A patch made mostly of hydrocarbon and sulfur offers a binder few charges to pair with, so the partner must cover nonpolar side chains closely without stranding polar groups away from water. That is the problem at this site on an ATP-binding protein from Paenibacillaceae, shown here as what may be a single domain. The binder is an 88-residue minibinder. All structures and binding effects below are computed, not measured.

Target: MENTLPLFIVTGASGSGKTFVIKELRRMMPDFDIFDPDDLVEFIGHDWEKMRNIWLRVARNIAQSGRMTILCGTMMPWDIEKCADFPFF

Starting design: QSVVDFLIIYYRRKIRPKIKNRDGKVSILKRKLRIILKAFGVDEELIEEAEEILEEVLSDPDVVRVVIDIDKETKEVRKSVRRRRRRR

Predicted complex (target, then binder):
């Protein structure tokens, strides 16, 4: 049946240092796919409900291939749990 | 510079899914958590506490969510665990 894989979300104080931390995580953990959800703001704006759904879909597809994803940004559990792809996790 | 407020780990498993190499997977996740926390400048004592929480939670097949909330300024680690309902 459906196999639930862990999803890592790392959040912290907004803005300061996140780019540096993501850069370091990519260097130290090349076998993880590490994303900043804000990378899509220039394409879809600040529609955070849509943003969360898109990133959970991406994370689901990555997980189905057997890889682990880290989303580095503010995504709260109660908001994530409303996403269409959340039941997969 | 950044404070790690939480990690979200979602486990939605069948009632007792068979997990091959479970101890190895737990060890890998603990090492990755340590790397993440070190990158955010979290003190070793807080990292060790977070690792203990992760190990406890991953050994429980009913856990569907864990949030580890680390405040490195106040030196506090808190956890929030959600388990699936399986009762009558």
């Amino acid at each position: 049946m459906e196999n639930t894989l862990p999803l890592f979300i790392v959040t912290g104080a907004s803005g300061s240092g996140k780019t540096f931390v993501i850069k370091e995580l990519r260097r130290m953990m090349p076998d993880f796919d590490i994303f900043d959800p804000d990378d899509l703001v220039e394409f879809i704006g600040h529609d955070w409900e849509k943003m969360r759904n898109i990133w959970l879909r991406v994370a689901r597809n990555i997980a189905q291939s057997g890889r682990m994803t880290i989303l580095c940004g503010t995504m709260m559990p109660w908001d994530i749990e409303k996403c269409a792809d959340f039941p997969f996790f | 510079q950044s404070v790690v407020d939480f990690l979200i780990i979602y486990y939605r498993r069948k009632i007792r899914p068979k997990i091959k190499n479970r101890d190895g997977k737990v060890s890998i996740l603990k090492r990755k958590l340590r790397i993440i926390l070190k990158a955010f400048g979290v003190d070793e004592e807080l990292i060790e506490e977070a690792e203990e929480i992760l190990e406890e939670v991953l050994s429980d097949p009913d856990v569907v969510r864990v949030v580890i909330d680390i405040d490195k300024e106040t030196k506090e680690v808190r956890k929030s665990v959600r388990r699936r309902r399986r009762r009558r």

At the outset, the binder's helix lies against target residues including Phe8, Leu25, Met28 and Met29, while its second strand reaches target Pro77 and Glu81. Each mutant is made from the best design so far, called the template, and compared with it.

Predicted affinity for V67M is badly compromised. Binder Val67, in the second strand, rests against target Pro77, and with methionine there the model finds no reliable placement for the binder. A short, branched side chain suits a strand and may fit the proline ring better than a long, flexible one.

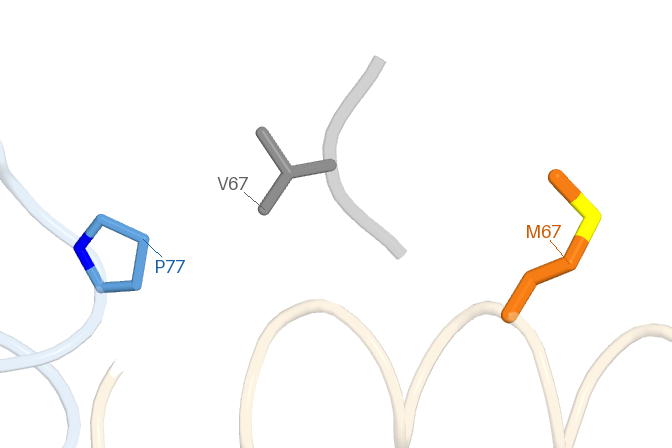
V67M overlaid on the earlier pose near target Pro77, with the old side chain gray, the new one orange and target residues blue. Dashes in these pictures mark polar contacts in a single prediction; the text goes by what most predictions agree on, which may be fewer bonds.

As for Q1A+I8V+I9L, the binder ends up with weaker predicted binding. Binder Gln1, in a loop, has no lasting contact, and first-strand Ile8 and Ile9 only graze the target around Leu7 and Phe8. The mutant has no dependable pose, so its contacts cannot tell us which swap matters.

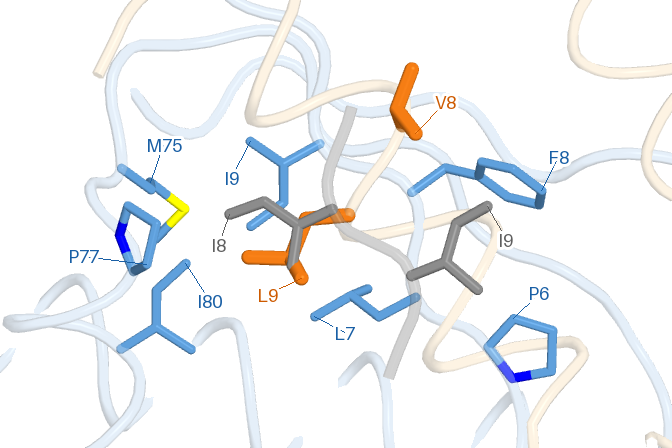
I8V+I9L overlaid on the earlier pose, near target Pro6 through Ile9, Pro77 and Ile80.

For the binder carrying R65Y, association is predicted to be favored over the template. Binder Arg65, in the second strand, lies on target Pro77 and forms a salt bridge with Glu81; tyrosine only brushes those residues and Phe86. The binder shifts, bringing its Leu29 onto target Met68 and its Phe40 onto target Ala13. The gain may come from this repositioning more than from the ring itself. R65Y is carried forward.

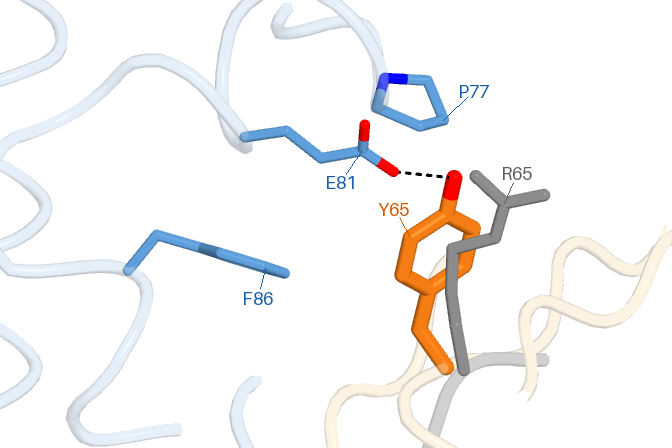
R65Y beside target Pro77, Glu81 and Phe86.

Predicted binding, given Y10D+K25L+K32L, drops sharply. Binder Tyr10 in the first strand and Lys25 in the helix have no stable contacts, and their replacements just skim target Pro6 and Phe8, respectively. Binder Lys32 lies across target Met29, Phe32 and Met68, whereas the leucine meets Leu25 in a different pose. Losing lysine's reach or putting an acid near nonpolar surface could each contribute.

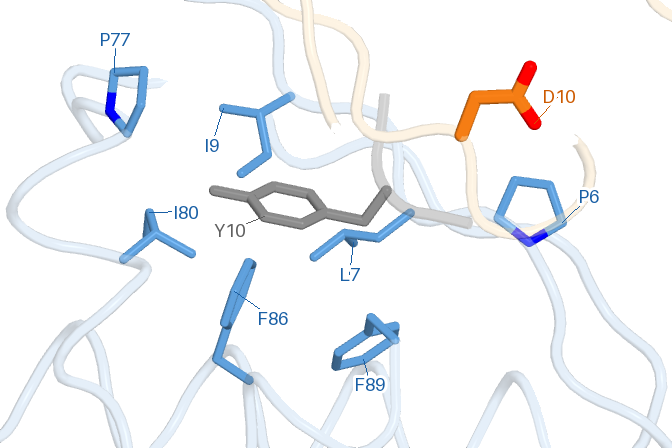
Y10D, with target residues including Pro6, Leu7, Ile9 and Phe89.

L7R+R12E+I35K is predicted to bind more loosely than the template. Binder Leu7 (first strand) and Arg12 (loop) go from no regular contact to glancing ones, the new arginine at target Thr11 and the glutamate at Pro6 and Phe89. In the helix, Lys35 keeps isoleucine's contacts with target Met28 and Met29 and adds a hydrogen bond to the Met28 backbone. The pose shifts, and the loss cannot be assigned to one swap.

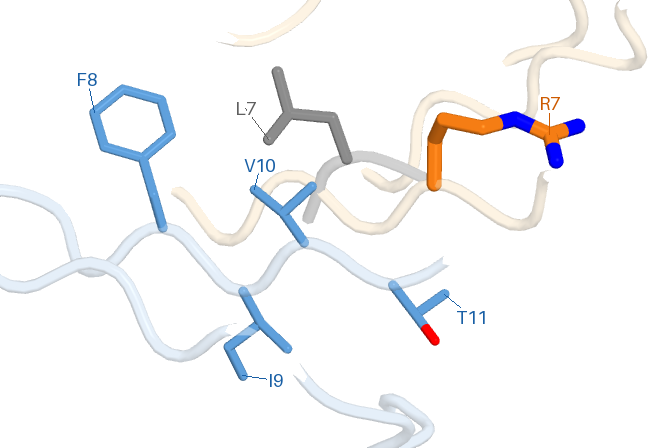
L7R beside target Phe8, Ile9, Val10 and Thr11.

Computed affinity for I35T is reduced. Threonine at this helix position still touches target Met28 and Met29, though the binder moves. Being smaller and more polar than isoleucine, it probably covers the methionines less well.

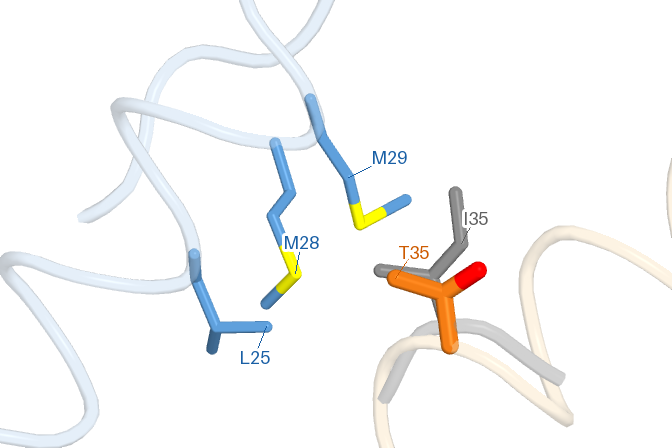
I35T with target Leu25, Met28 and Met29.

As for K32L on its own, the model has the binder binding worse. The helix lysine spans target Met29, Phe32 and Met68; leucine instead contacts Phe8, Leu25 and Met29, with the binder docked differently. Lysine may suit this spot because its long stem can lie on nonpolar groups while its charge stays in water.

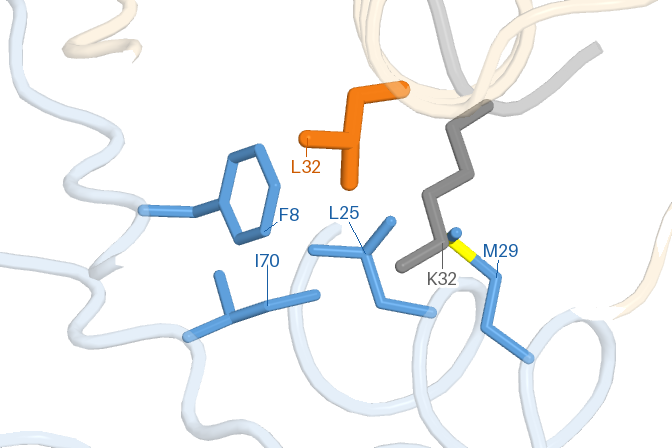
K32L, with the old binder overlaid on the new pose, near target Phe8, Leu25, Met29 and Ile70.

With D5T+Y11P+V64K, the modelled association is favored over the template. None of the three original residues holds a steady contact in the template. In the mutant's new pose, binder Thr5 in the first strand hydrogen-bonds to target Thr11, backbone to backbone, and loop residue Pro11 nestles against target Asn3 through Pro6. Second-strand Lys64 lies on target Phe86 and hydrogen-bonds to the Phe89 backbone. Threonine favors strands more than aspartate does, and proline stiffens a loop, but their contributions are not separated. All three swaps join the template.

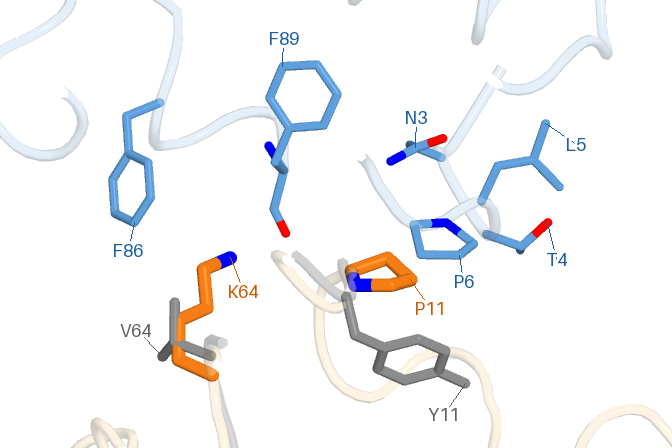
Y11P+V64K with target Asn3 through Pro6, Phe86 and Phe89.

Modelled binding, given L7S, rises. Binder Leu7, in the first strand, both pairs with the backbone of target Ile9 and leans on that residue. Serine keeps the pairing and contacts target Pro77 instead. Binder Ile9 also gains Pro77 and binder Tyr65 gains target Trp78, while binder Phe6 loses target Val10. The smaller side chain plausibly lets the strands settle closer to the Pro77 helix. L7S is kept.

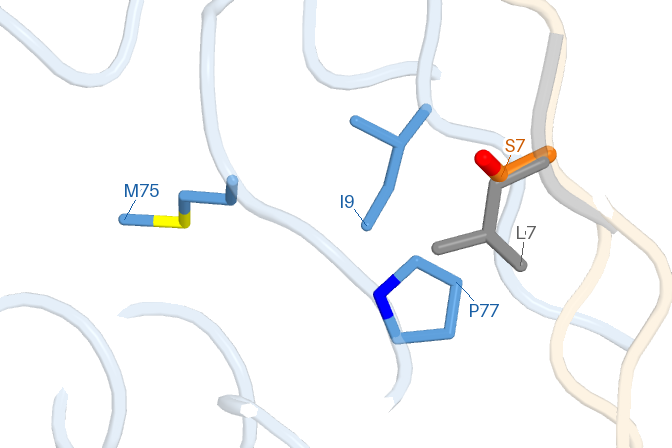
L7S with target Ile9, Met75 and Pro77.

T5V+I9T+F40L comes out far looser than the template in the prediction. In the binder's first strand, Val5 loses threonine's backbone bond to target Thr11 and its contact with Met76. Thr9 loses isoleucine's pairing with target Leu7 and its packing against Leu7, Pro77, Ile80 and Phe86. In the helix, Leu40 keeps only target Val10 and Val21, where phenylalanine also covers Thr11 through Ala13. The pose shifts, and with several anchors disturbed together, no single swap can be blamed.

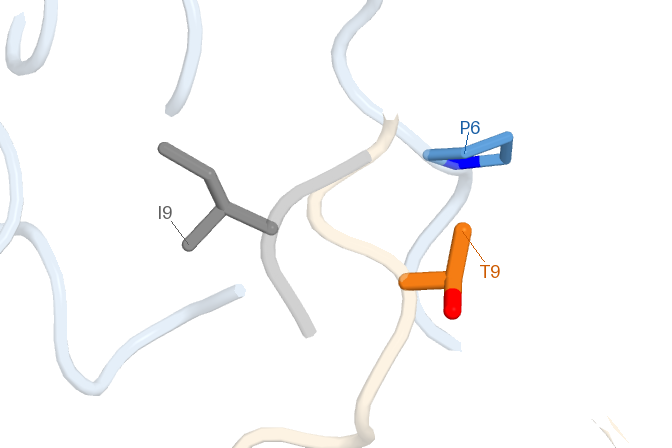
I9T near target Pro6, with the old binder overlaid on the new pose.

Predicted affinity for I28M is essentially unaltered. Binder Ile28, in the helix, has no persistent contact, and methionine only grazes target Met68, apparently too lightly to matter. The template stands.

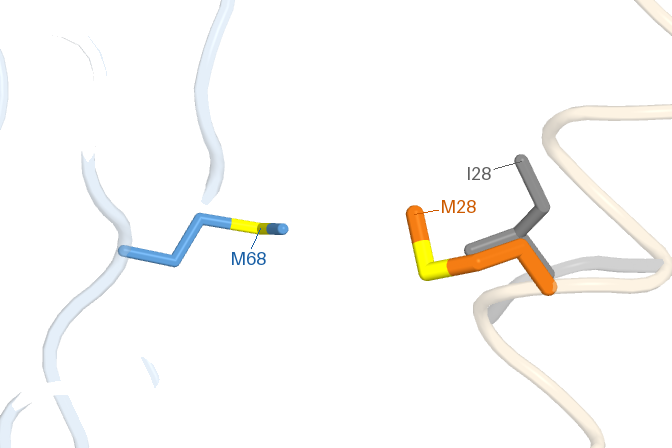
I28M near target Met68.

As for I9V, the binder is expected to bind about as well as before. Valine preserves the first strand's backbone bond to target Leu7 and the contact with Pro77. It gives up packing on target Leu7, Ile80 and Phe86 but picks up Phe89. Either branched hydrocarbon seems adequate here, and isoleucine stays.

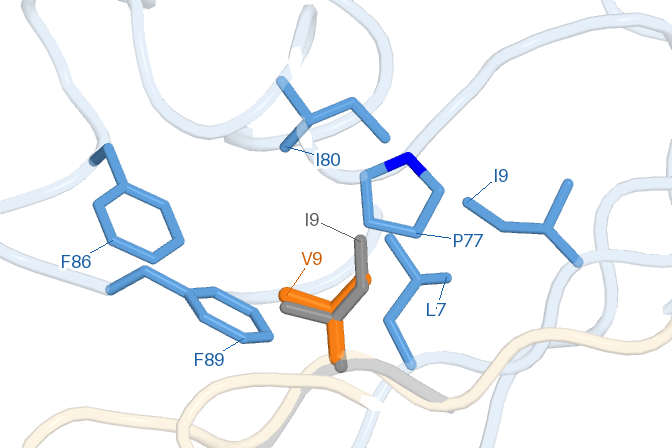
I9V among target Leu7, Ile9, Pro77, Ile80, Phe86 and Phe89.

For the binder carrying P11F, predicted association is disfavored relative to the template. Binder Pro11 sits against target Thr4, Leu5 and Phe89. Phenylalanine loses Thr4 and reaches target Arg60 and Ala63, while binder Phe6 regains target Val10 and binder Ile9 loses target Phe86. The larger ring may unsettle the neighboring strand, or the loop may miss proline's rigidity.

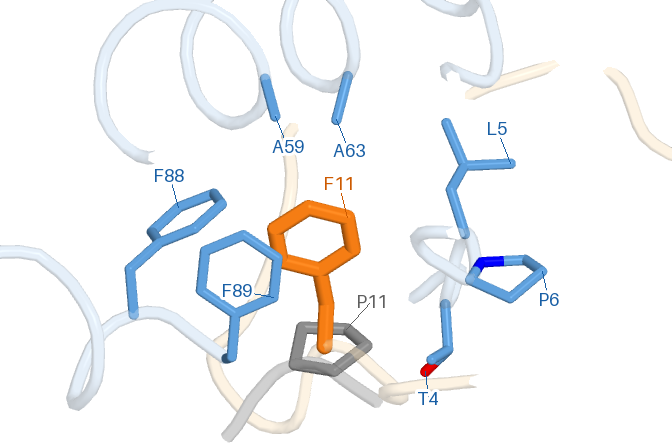
P11F with target residues including Thr4, Leu5, Ala63 and Phe89.

Computed binding, given E73R, stays level. Neither side chain at this binder loop position holds a contact with the target, which probably explains why reversing the charge matters so little. The swap is not kept.

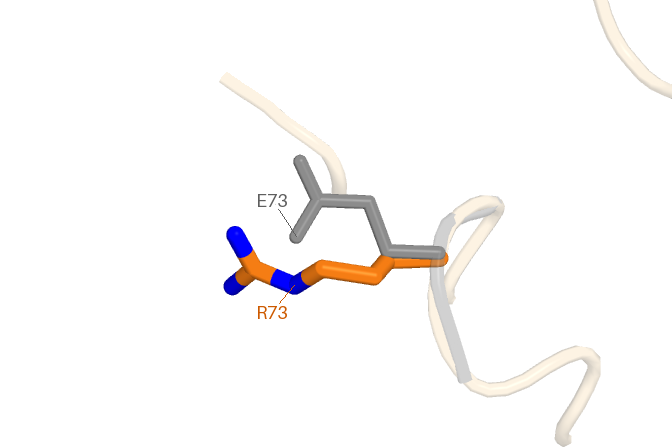
E73R, with no target residue close enough to be drawn.

R82K is predicted to be on par with the template. Binder Arg82, in the third strand, only just reaches target Glu81, whereas lysine forms a salt bridge with it. Meanwhile binder Leu29 loses target Phe8. The changes may offset each other, or an ion pair competing with water may add little. Arginine remains.

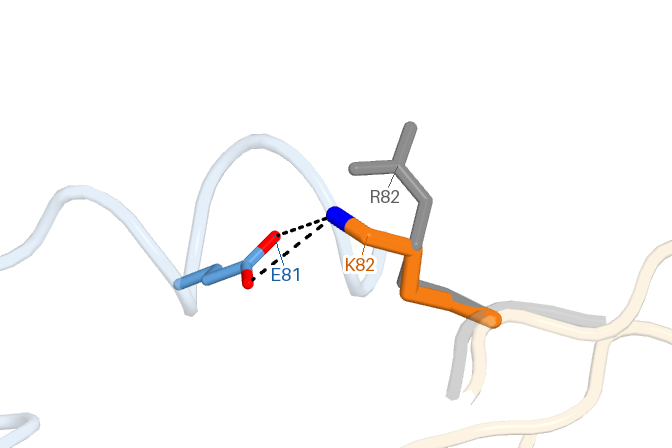
R82K beside target Glu81.

Modelled affinity for V4F+R16K+F40Y is compromised. Binder Phe4, in the first strand, settles on target Gly12 and Ala13, making firmer contact than valine, and loop residue Lys16 loses arginine's faint touch on target Glu2. In the helix, Tyr40 retains target Val10, Ala13 and Val21 but loses Thr11 and Gly12. Binder Ile8 and Tyr10 also leave target Pro6, and binder Tyr65 leaves target Trp78. Crowding by the two new side chains near target Gly12 is one possible cause.

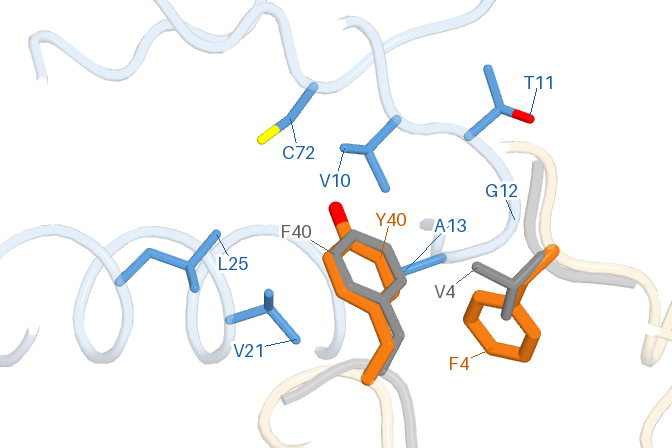
V4F+F40Y with target Val10 through Ala13, Val21 and Leu25.

As for F6K+Y10V+L29I, predicted binding ends up much worse. In the binder's first strand, Phe6 rests on target Phe8 and Tyr10 on target Pro6. Lys6 merely brushes target Ile9 through Thr11, and Val10 moves to Phe86 and Phe89. Helix residue Ile29 keeps leucine's contact with target Phe8 and adds Leu5 and Pro6. The pose shifts, and binder Thr5 and Ser7 lose their backbone bonds. Together, the swaps appear to undo the strand pairing.

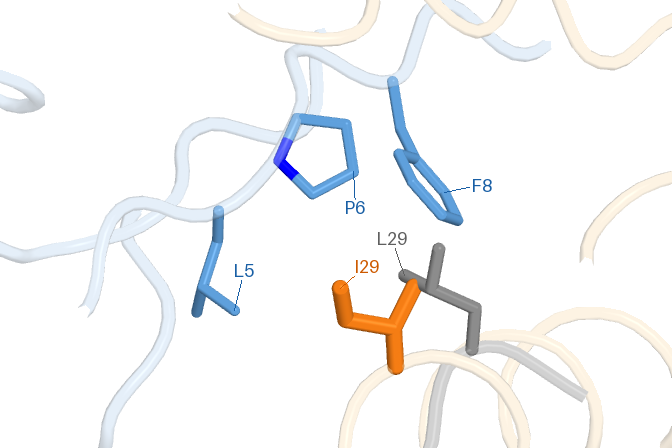
L29I with target Leu5, Pro6 and Phe8.

For the binder carrying the reversion Y65R, computed association is on par with the template. Binder Tyr65 now lies on target Pro77 and Trp78 and hydrogen-bonds to Glu81. Arginine keeps Pro77 and forms a salt bridge with Glu81 but misses Trp78, and a few contacts elsewhere rearrange. Tyrosine's earlier advantage thus seems to depend on the surrounding design. It is retained.

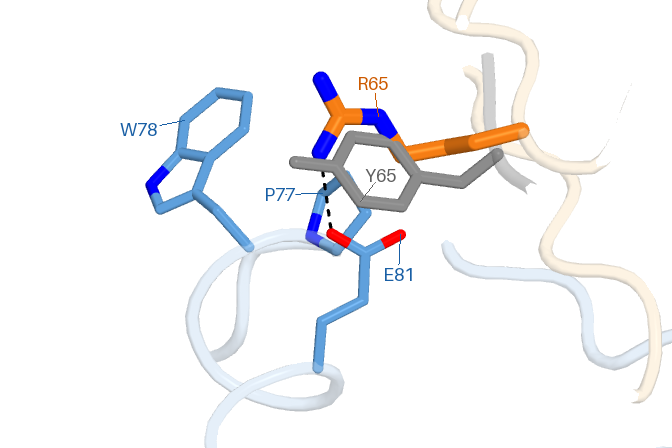
Y65R with target Pro77, Trp78 and Glu81.

The best design overall carries D5T+L7S+Y11P+V64K+R65Y. It is predicted to bind far better than the starting design, with a confidently modelled interface.

Final design: QSVVTFSIIYPRRKIRPKIKNRDGKVSILKRKLRIILKAFGVDEELIEEAEEILEEVLSDPDVKYVVIDIDKETKEVRKSVRRRRRRR

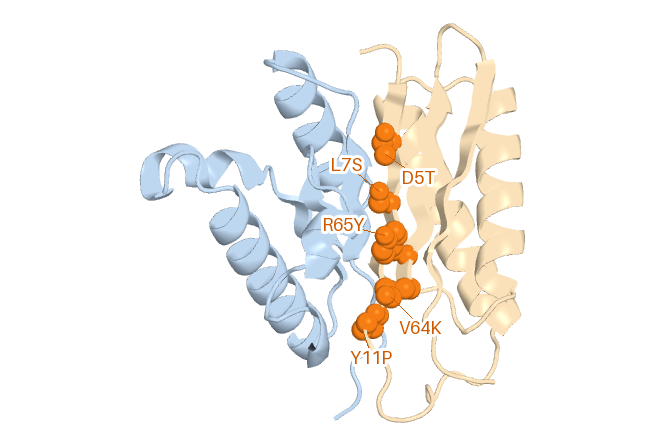
The whole final complex, with the target pale blue, the binder pale orange and side chains that differ from the start as orange spheres.

For this target, the predictions favor a binder strand paired backbone to backbone with the target's own: binder Thr5, Ser7 and Ile9 opposite target Thr11, Ile9 and Leu7. Along that strand, position 7 does better with small serine than with leucine, position 9 accepts isoleucine or valine, and Phe6 covers target Phe8. Proline suits loop position 11 better than phenylalanine.

On the binder's helix, the predictions favor long, charge-tipped Lys32 and nonpolar Ile35 over the target methionines. Binder Leu29, Ile36 and Phe40 complete the nonpolar face, though none is tested alone. On the second strand, compact Val67 suits target Pro77, position 65 takes tyrosine or arginine once the other swaps are in place, and Lys64 ends up against target Glu81 and Phe86.

The modelled outcomes argue against lengthening binder Val67 to methionine, making position 35 small and polar, replacing Lys32 with leucine, or combining swaps that break the strand pairing. The swaps tried at peripheral binder positions 28, 73 and 82 bring no predicted gain, even when they add a salt bridge.